Fitting a nanobody to the nascent polypeptide-associated complex protein

A surface rich in methionine poses an awkward problem of recognition. Its flexible, greasy side chains reward burial but offer few directional bonds to hold a partner in one orientation. The nascent polypeptide-associated complex protein presented such a surface to a 122-residue nanobody.

Target sequence: MRINPKQLEKMARQLGMQMEHIDAEEVIIKTQTKRIVITNPSVEKMNIMGHETYQVTGDVSEEPVESFSEDDIELVVEQTGVSPDEARRVLEETKDIAEAIMKLKKQ

Starting nanobody: QVQLQESGGGLVQAGGSLRLSCAASGTLDNVLAMGWYRQAPGKERELVAGITISGIKKYADSVKGRFTISRDNAKNTVYLQMNSLKPEDTAVYYCAVLEFRPNSPEPLTFYWGQGTQVTVSS

Predicted starting complex, target first:
Amino acid sequence: MRINPKQLEKMARQLGMQMEHIDAEEVIIKTQTKRIVITNPSVEKMNIMGHETYQVTGDVSEEPVESFSEDDIELVVEQTGVSPDEARRVLEETKDIAEAIMKLKKQ
Amino acid sequence: QVQLQESGGGLVQAGGSLRLSCAASGTLDNVLAMGWYRQAPGKERELVAGITISGIKKYADSVKGRFTISRDNAKNTVYLQMNSLKPEDTAVYYCAVLEFRPNSPEPLTFYWGQGTQVTVSS
């Protein structure tokens, strides 16, 4: 049986369905251990009778989550005088605040 | 693809009950909702009841309190319990499944059963 596009849309609306395209630059999913980054995304929001879902496609990559807080980085900067970027780099290298401070103070 | 098989229609006297079943098979990963529509002669097909995969239900006003939709997730089957039937409930009842496939040229698709006749006599 053939149903024209207007009838199809009407039937979907009767089920309480709404769909919205979201024009996004990227989608980031943050977990305790990693960031999932989706570039050039296509994002469709669907609402079916109050049930909301998001469908996301795109170019997927994964990045590690940083282990140290901004307070940790600030402490290293305070103790050593180095830039925040350099403090962050050495903290990730040593994985220990005290060791990072000692390393940066030497020289 | 989704395939749908309805059963449970028939002839019943006013005030009676029927239970419709619809078994879904095939690739079901993108199903958002299932339900029942009906079409009487000379009328447009209209929603009777729908249920989302999370269990949210919707009913046409004309059937609220008389009809109950339910779903058996393990068997991919939806049911329509029709109580206190009236002659105006006479129609072909169609099982429907709504799919969403974002990478398809037509991302929203209804799948339909062949229909089962329900006839309610006075």

All structures and binding changes here came from computer prediction, not measurement. Numbering runs sequentially along each chain, without an antibody scheme. Each step made substitutions in the parent, the best nanobody up to that point.

The first step combined Ile51Val in CDR2 with Phe110Leu in CDR3, and predicted binding stayed about the same. Neither the starting design nor the variant could be placed reliably on the target, so these smaller hydrophobic side chains had no contacts to interpret.

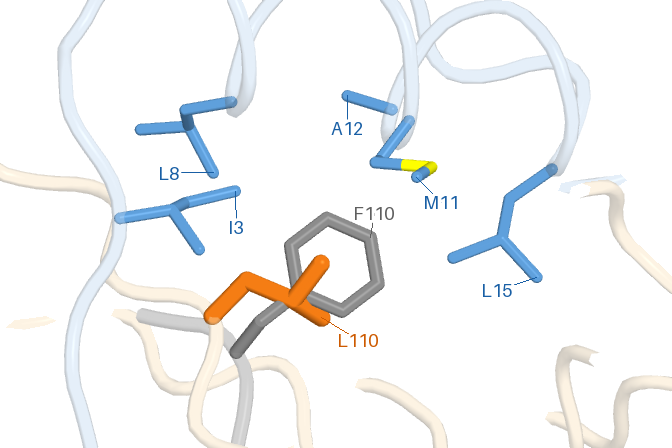
Phe110Leu near target Ile3, Leu8 and Met11, with the old side chain gray, the new one orange and target residues blue. Here and below, any dashes link polar atoms that lie close in one sampled model; the description keeps to bonds found in a majority of the models.

Ser54Glu and Pro102Asp also left computed binding where it was. An added negative charge in each of CDR2 and CDR3 produced no dependable binding geometry.

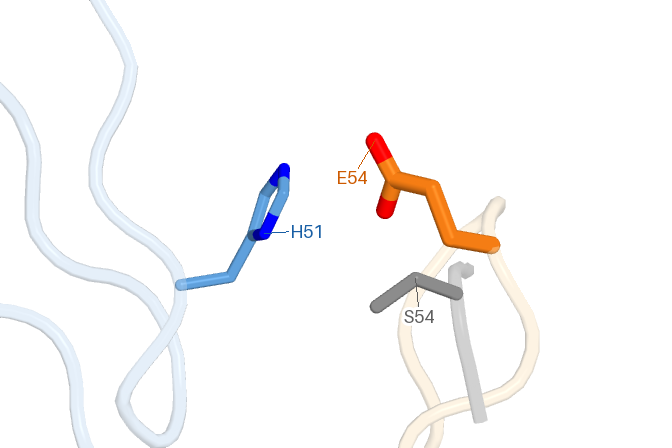
Ser54Glu near target His51.

Phe100Asn made no appreciable difference to the prediction. A CDR3 ring became a polar amide, but the position of the nanobody remained uncertain.

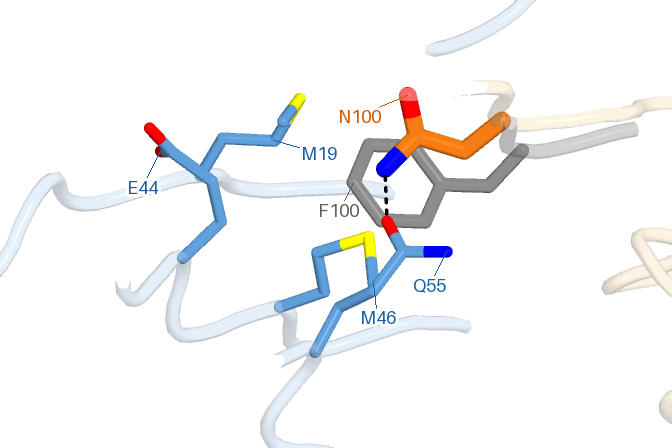
Phe100Asn near target Met19, Glu44, Met46 and Gln55.

With Ile51Met, Ser54Gln and Lys58Ile, all in CDR2, computed binding was again level. Removing a charge and lengthening two side chains did not settle the complex.

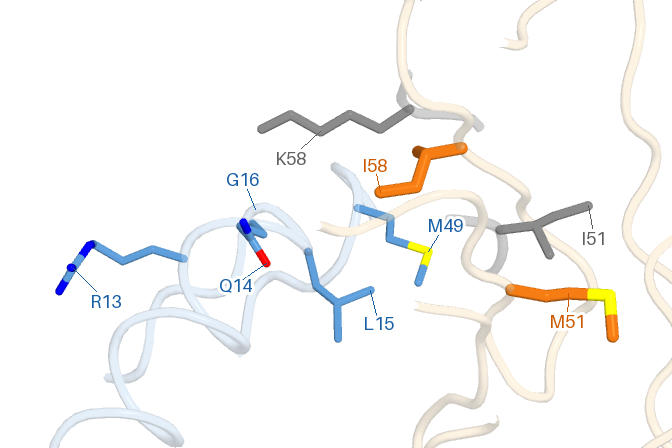
Lys58Ile and Ile51Met near target Gln14, Leu15 and Met49.

Leu32Met, Ser54Gly and Phe100Tyr together were predicted to bind much like the parent. These changes spanned all three loops and still gave no trustworthy arrangement.

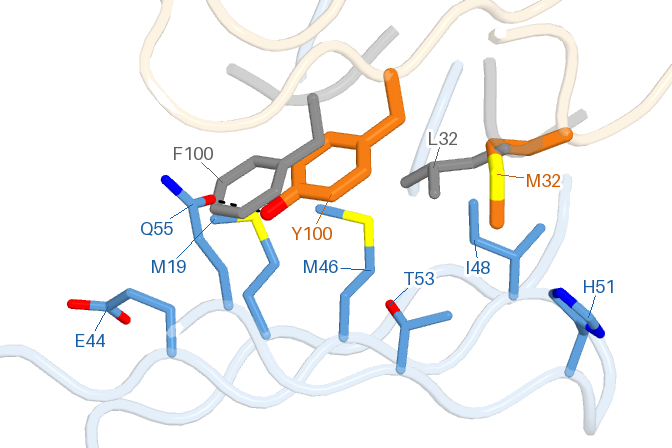
Phe100Tyr and Leu32Met near target Met46, Ile48 and Gln55.

Leu32Pro, in CDR1, left predicted binding essentially unchanged. The proline could be placed against target Met46 and Ile48, but this brought no advantage, and the starting design remained the parent.

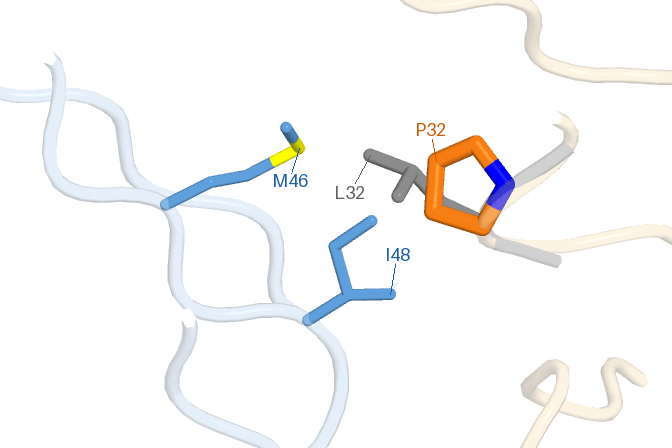
Leu32Pro near target Met46 and Ile48.

Thr52Ser raised computed binding and was carried forward. Where the parent had lacked a reliable placement, the variant set Ser52 of CDR2 against target Met49. Serine is threonine without its methyl group, which suggested that less bulk let the loop approach the methionine more closely.

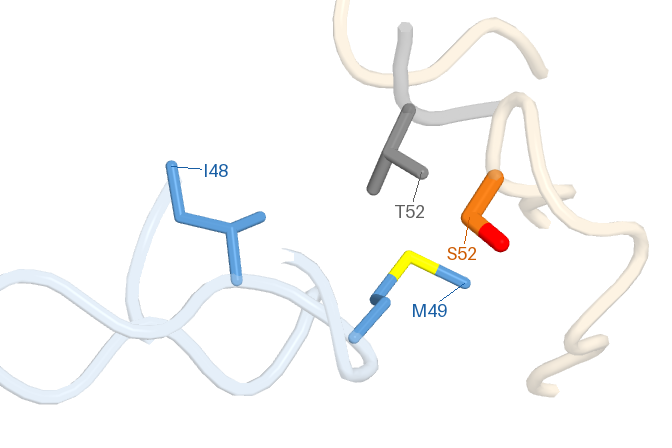
Thr52Ser near target Ile48 and Met49.

Ile51Met, Lys58Thr and Pro102Gln had little net effect on predicted binding and were set aside. Position 51 still only grazed target Met49, while position 58 left target Gln14 and Leu15 for that methionine. Gln102 hydrogen-bonded to target Ser42, replacing the proline's backbone bond to target Gln55. Contacts had been exchanged without evident profit.

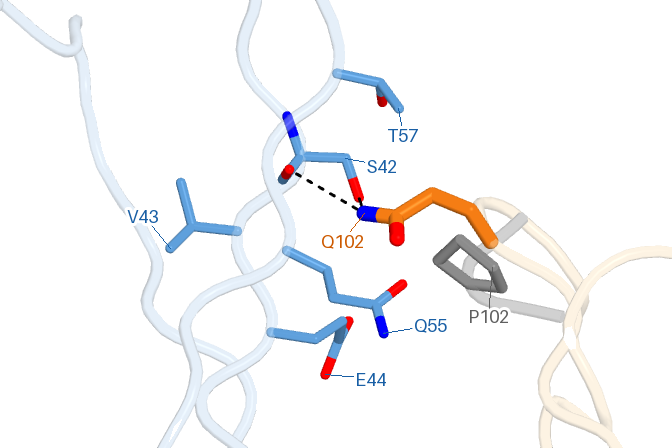
Pro102Gln near target Ser42, Glu44, Gln55 and Thr57, with the old binder laid onto the new pose.

The variant bearing Lys57Thr and Phe110Gly was predicted to bind better and became the parent. Position 57 stayed at the fringe of target Met49. Phe110 had rested on target Leu8, Met11 and Ala12, whereas Gly110 made a backbone-to-backbone hydrogen bond with target Ile3. Nanobody Trp112 paired similarly with target Met1, and Tyr111 met target Arg2, although framework Arg45 and Leu47 each lost a contact. Removing the ring plausibly let the target's N-terminus lie along the nanobody backbone, but neither substitution was tested alone.

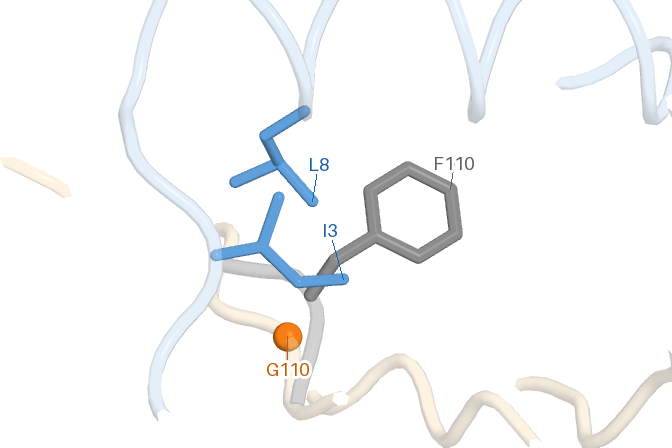
Phe110Gly near target Ile3 and Leu8, with the old binder laid onto the new pose.

Pro102Tyr with Gly110Tyr lowered computed binding, and the parent stood. Pro102 had only brushed target Thr57 and Gly110 had bonded to target Ile3; with both tyrosines, no reliable arrangement remained. A ring at 110 may have obstructed the backbone pairing, though Tyr102 could have contributed.

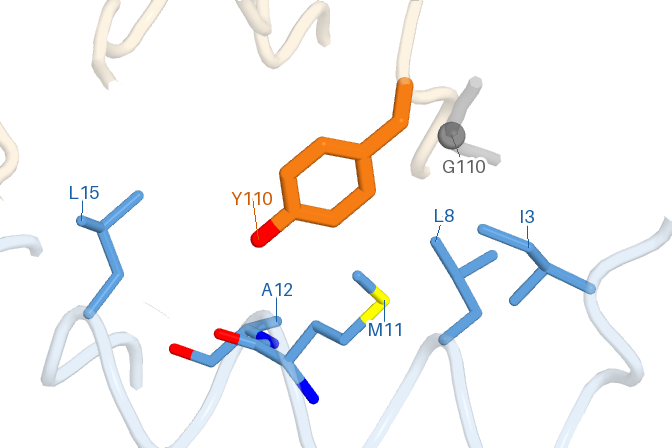
Gly110Tyr near target Ile3, Leu8 and Met11.

Gly50Ala, Phe100Asn and Tyr111Val left predicted binding about even and were not retained. Ala50 pressed more fully on target Leu15 and Met49. Asn100 lost the ring's contact with target Glu44 but kept Met46 and hydrogen-bonded to Gln55, while Val111 gave up target Arg2. New polar bonds may have offset the lost packing.

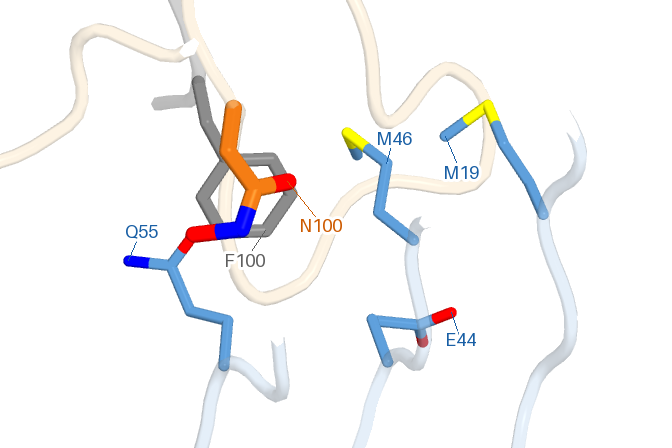
Phe100Asn near target Met19, Glu44, Met46 and Gln55.

Computed binding fell sharply with Gly50Arg, Ser52Glu and Thr109Val, which were discarded. The variant had no dependable placement. Gly50 and Ser52 had faced target Met49, where long charged side chains would probably be crowded and poorly solvated. Thr109 had been peripheral, near target Arg2 and Leu8.

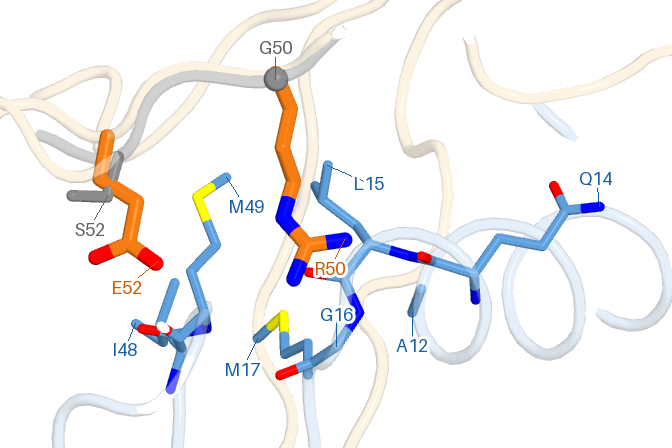
Ser52Glu and Gly50Arg near target Leu15, Ile48 and Met49, with the variant laid onto the earlier design's pose.

Leu32His, Ser52Arg and Phe100Val gave a nanobody predicted to bind worse, so the parent was kept. The binder shifted, and Arg52 abandoned target Met49 for Leu15 and Gly16. His32 and Val100 both lost target Met46. A new salt bridge from nanobody Glu106 to target Arg2 came as another was lost, and apparently did not repay the disturbed packing.

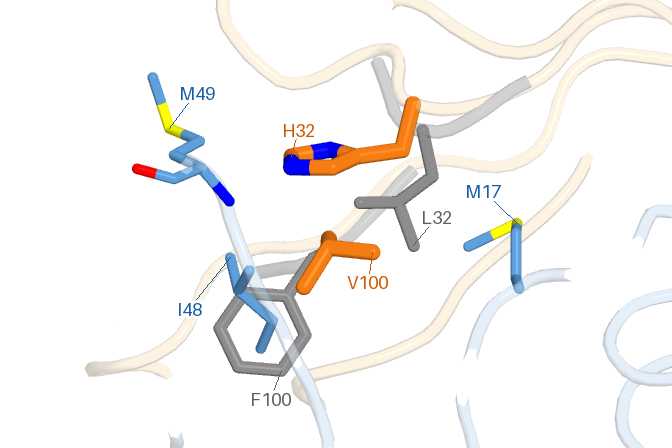
Phe100Val and Leu32His near target Met17, Ile48 and Met49, with the old binder laid onto the new pose.

Leu98Pro and Phe100Gly sent computed binding down and were dropped. Pro98 packed against target Met11 and Met17, but Gly100 surrendered the ring's hold on target Glu44 and Met46 and scarcely reached Gln55. Uncovering those strand residues was a likely cost, although proline may also have distorted CDR3.

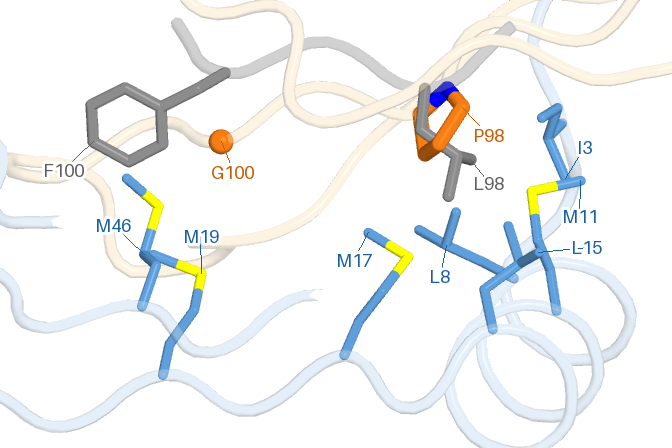
Leu98Pro and Phe100Gly near target Met11, Met17 and Met46.

Ile56Ala, Ala96Tyr and Pro107Lys improved predicted binding, and all three passed into the parent. Ala56 kept the isoleucine's contact with target His51. Tyr96 covered target Leu15 as well as the Met11 that alanine had touched. Lys107 lay against target Glu44, whereas proline had grazed Met19, and nanobody Glu106 gained a salt bridge to target Arg2. Fuller coverage of the helix and compatible charges were both plausible causes.

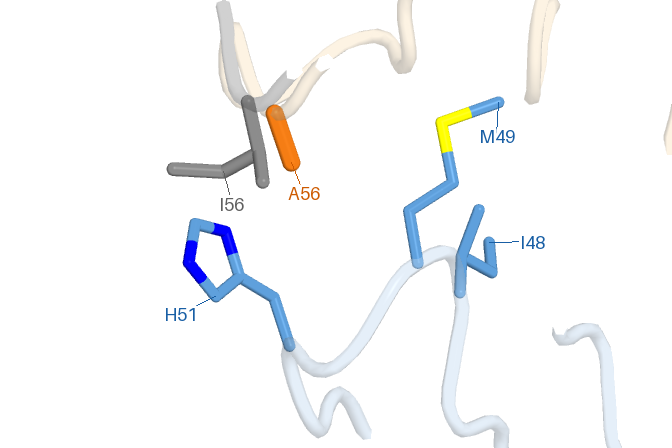
Ile56Ala near target Ile48, Met49 and His51.

Ser52Thr, Thr57Val and Gly110Thr were predicted to bind far worse and went no further. Thr52 packed more against target Ile48 and Met49, and position 57 remained marginal. Thr110 touched target Met11, but the backbone bond to target Ile3 disappeared, as did the Glu106 and Tyr111 contacts with target Arg2. Branched side chains had probably intruded where close approach mattered.

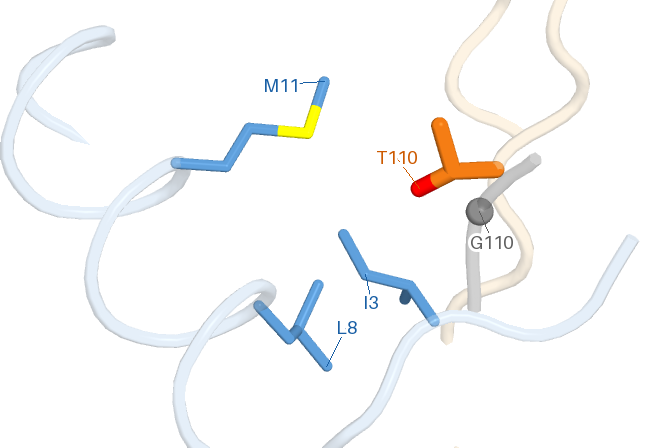
Gly110Thr near target Ile3, Leu8 and Met11.

Computed binding rose with Asn30Leu, Ala33Ile and Ser52Ala, which defined the next parent. Leu30 settled onto target Gln55, which asparagine had hardly reached. Ala33 had only skirted target Met49, whereas Ile33 spanned target Leu15, Met17, Ile48 and Met49. Ala52 also packed on that last methionine. The trio seemed to fill a hydrophobic hollow without crowding CDR2, though the individual shares were unresolved.

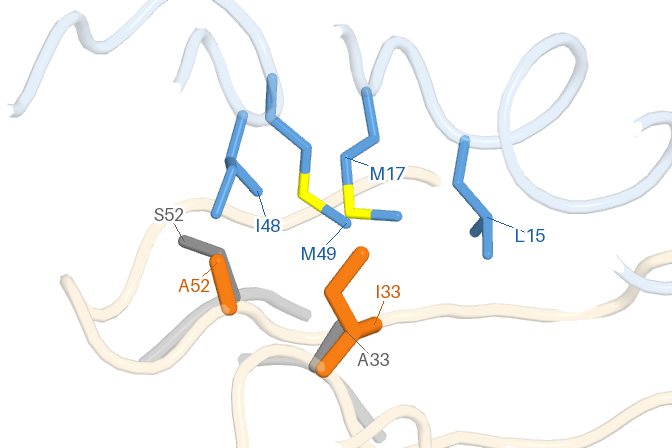
Ala33Ile and Ser52Ala near target Leu15, Met17, Ile48 and Met49.

Gly50Ile, Lys107His and Leu108Ile caused a large drop in predicted binding and were rejected. Ile50 gained packing on target Leu15 and Met49, but nanobody Ile33 lost target Met17 and Met49, and Leu47 lost target Leu15. His107 lay against target Glu44, and Ile108 no longer reached target Met17. The bulk at 50 may have displaced well-fitted neighbors.

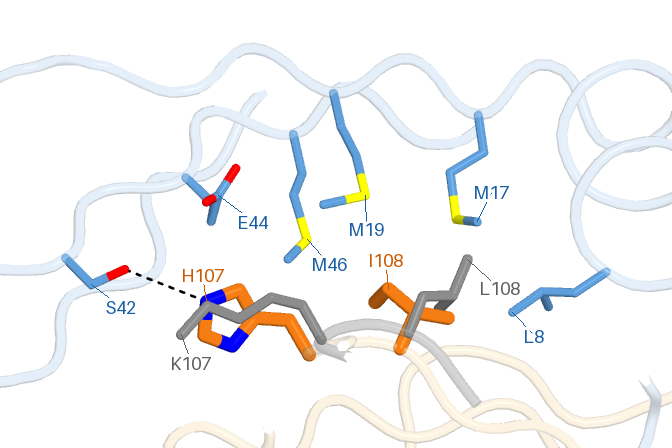
Leu108Ile and Lys107His near target Leu8, Met17, Met19 and Glu44.

Ile51Met, Leu98Phe and Thr109Val left computed binding practically unmoved and were not adopted. Phe98 extended the leucine's contact with target Leu8 to Met11, Ala12, Leu15 and Met17. Val109 packed on target Arg2, and Met51 stayed peripheral. Nanobody Arg101 came close to target Arg2, however, and repulsion may have cancelled any gain.

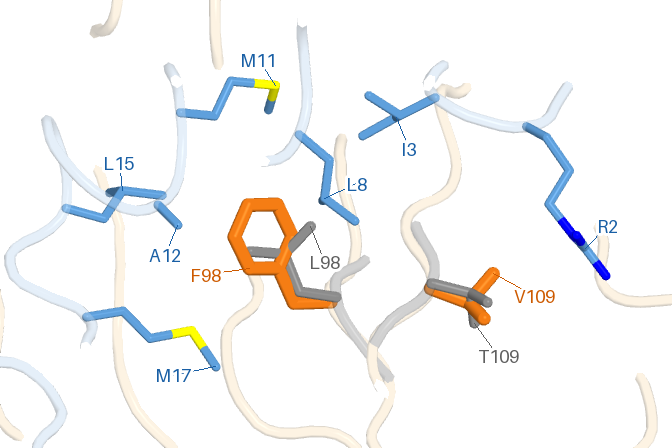
Leu98Phe and Thr109Val near target Arg2, Leu8, Met11 and Leu15.

The best design overall carried Asn30Leu, Ala33Ile, Thr52Ala, Ile56Ala, Lys57Thr, Ala96Tyr, Pro107Lys and Phe110Gly. It was predicted to bind far better than the starting nanobody, with moderate confidence in its interface.

Final nanobody: QVQLQESGGGLVQAGGSLRLSCAASGTLDLVLIMGWYRQAPGKERELVAGIAISGATKYADSVKGRFTISRDNAKNTVYLQMNSLKPEDTAVYYCYVLEFRPNSPEKLTGYWGQGTQVTVSS

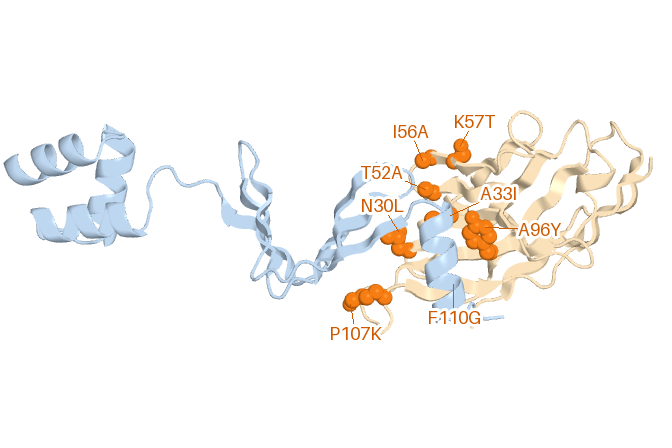
The whole final complex, with the target pale blue, the binder pale orange and side chains that differ from the start as orange spheres.

The predictions favored broad hydrophobic coverage of this target. Nanobody Leu32 and Ile33 covered target Met17, Met46, Ile48 and Met49, while Tyr37, Leu47 and Tyr96 met the helix around target Met11, Gln14 and Leu15. Nanobody Leu98 and Leu108 held target Leu8, and Phe100 lay across the strands at target Met46 and Gln55, where asparagine was tolerated in one combination.

They equally favored leaving room: glycine or alanine at nanobody position 50, serine or alanine at 52, and glycine at 110, whose backbone, with that of Trp112, paired with the target's N-terminus. Only at 52 was a gain traced to a single substitution. On the evidence of the combinations, the things to avoid were charge or branching at 50 and 52, bulk at 110, and stripping position 100 of both its ring and any hydrogen-bonding group.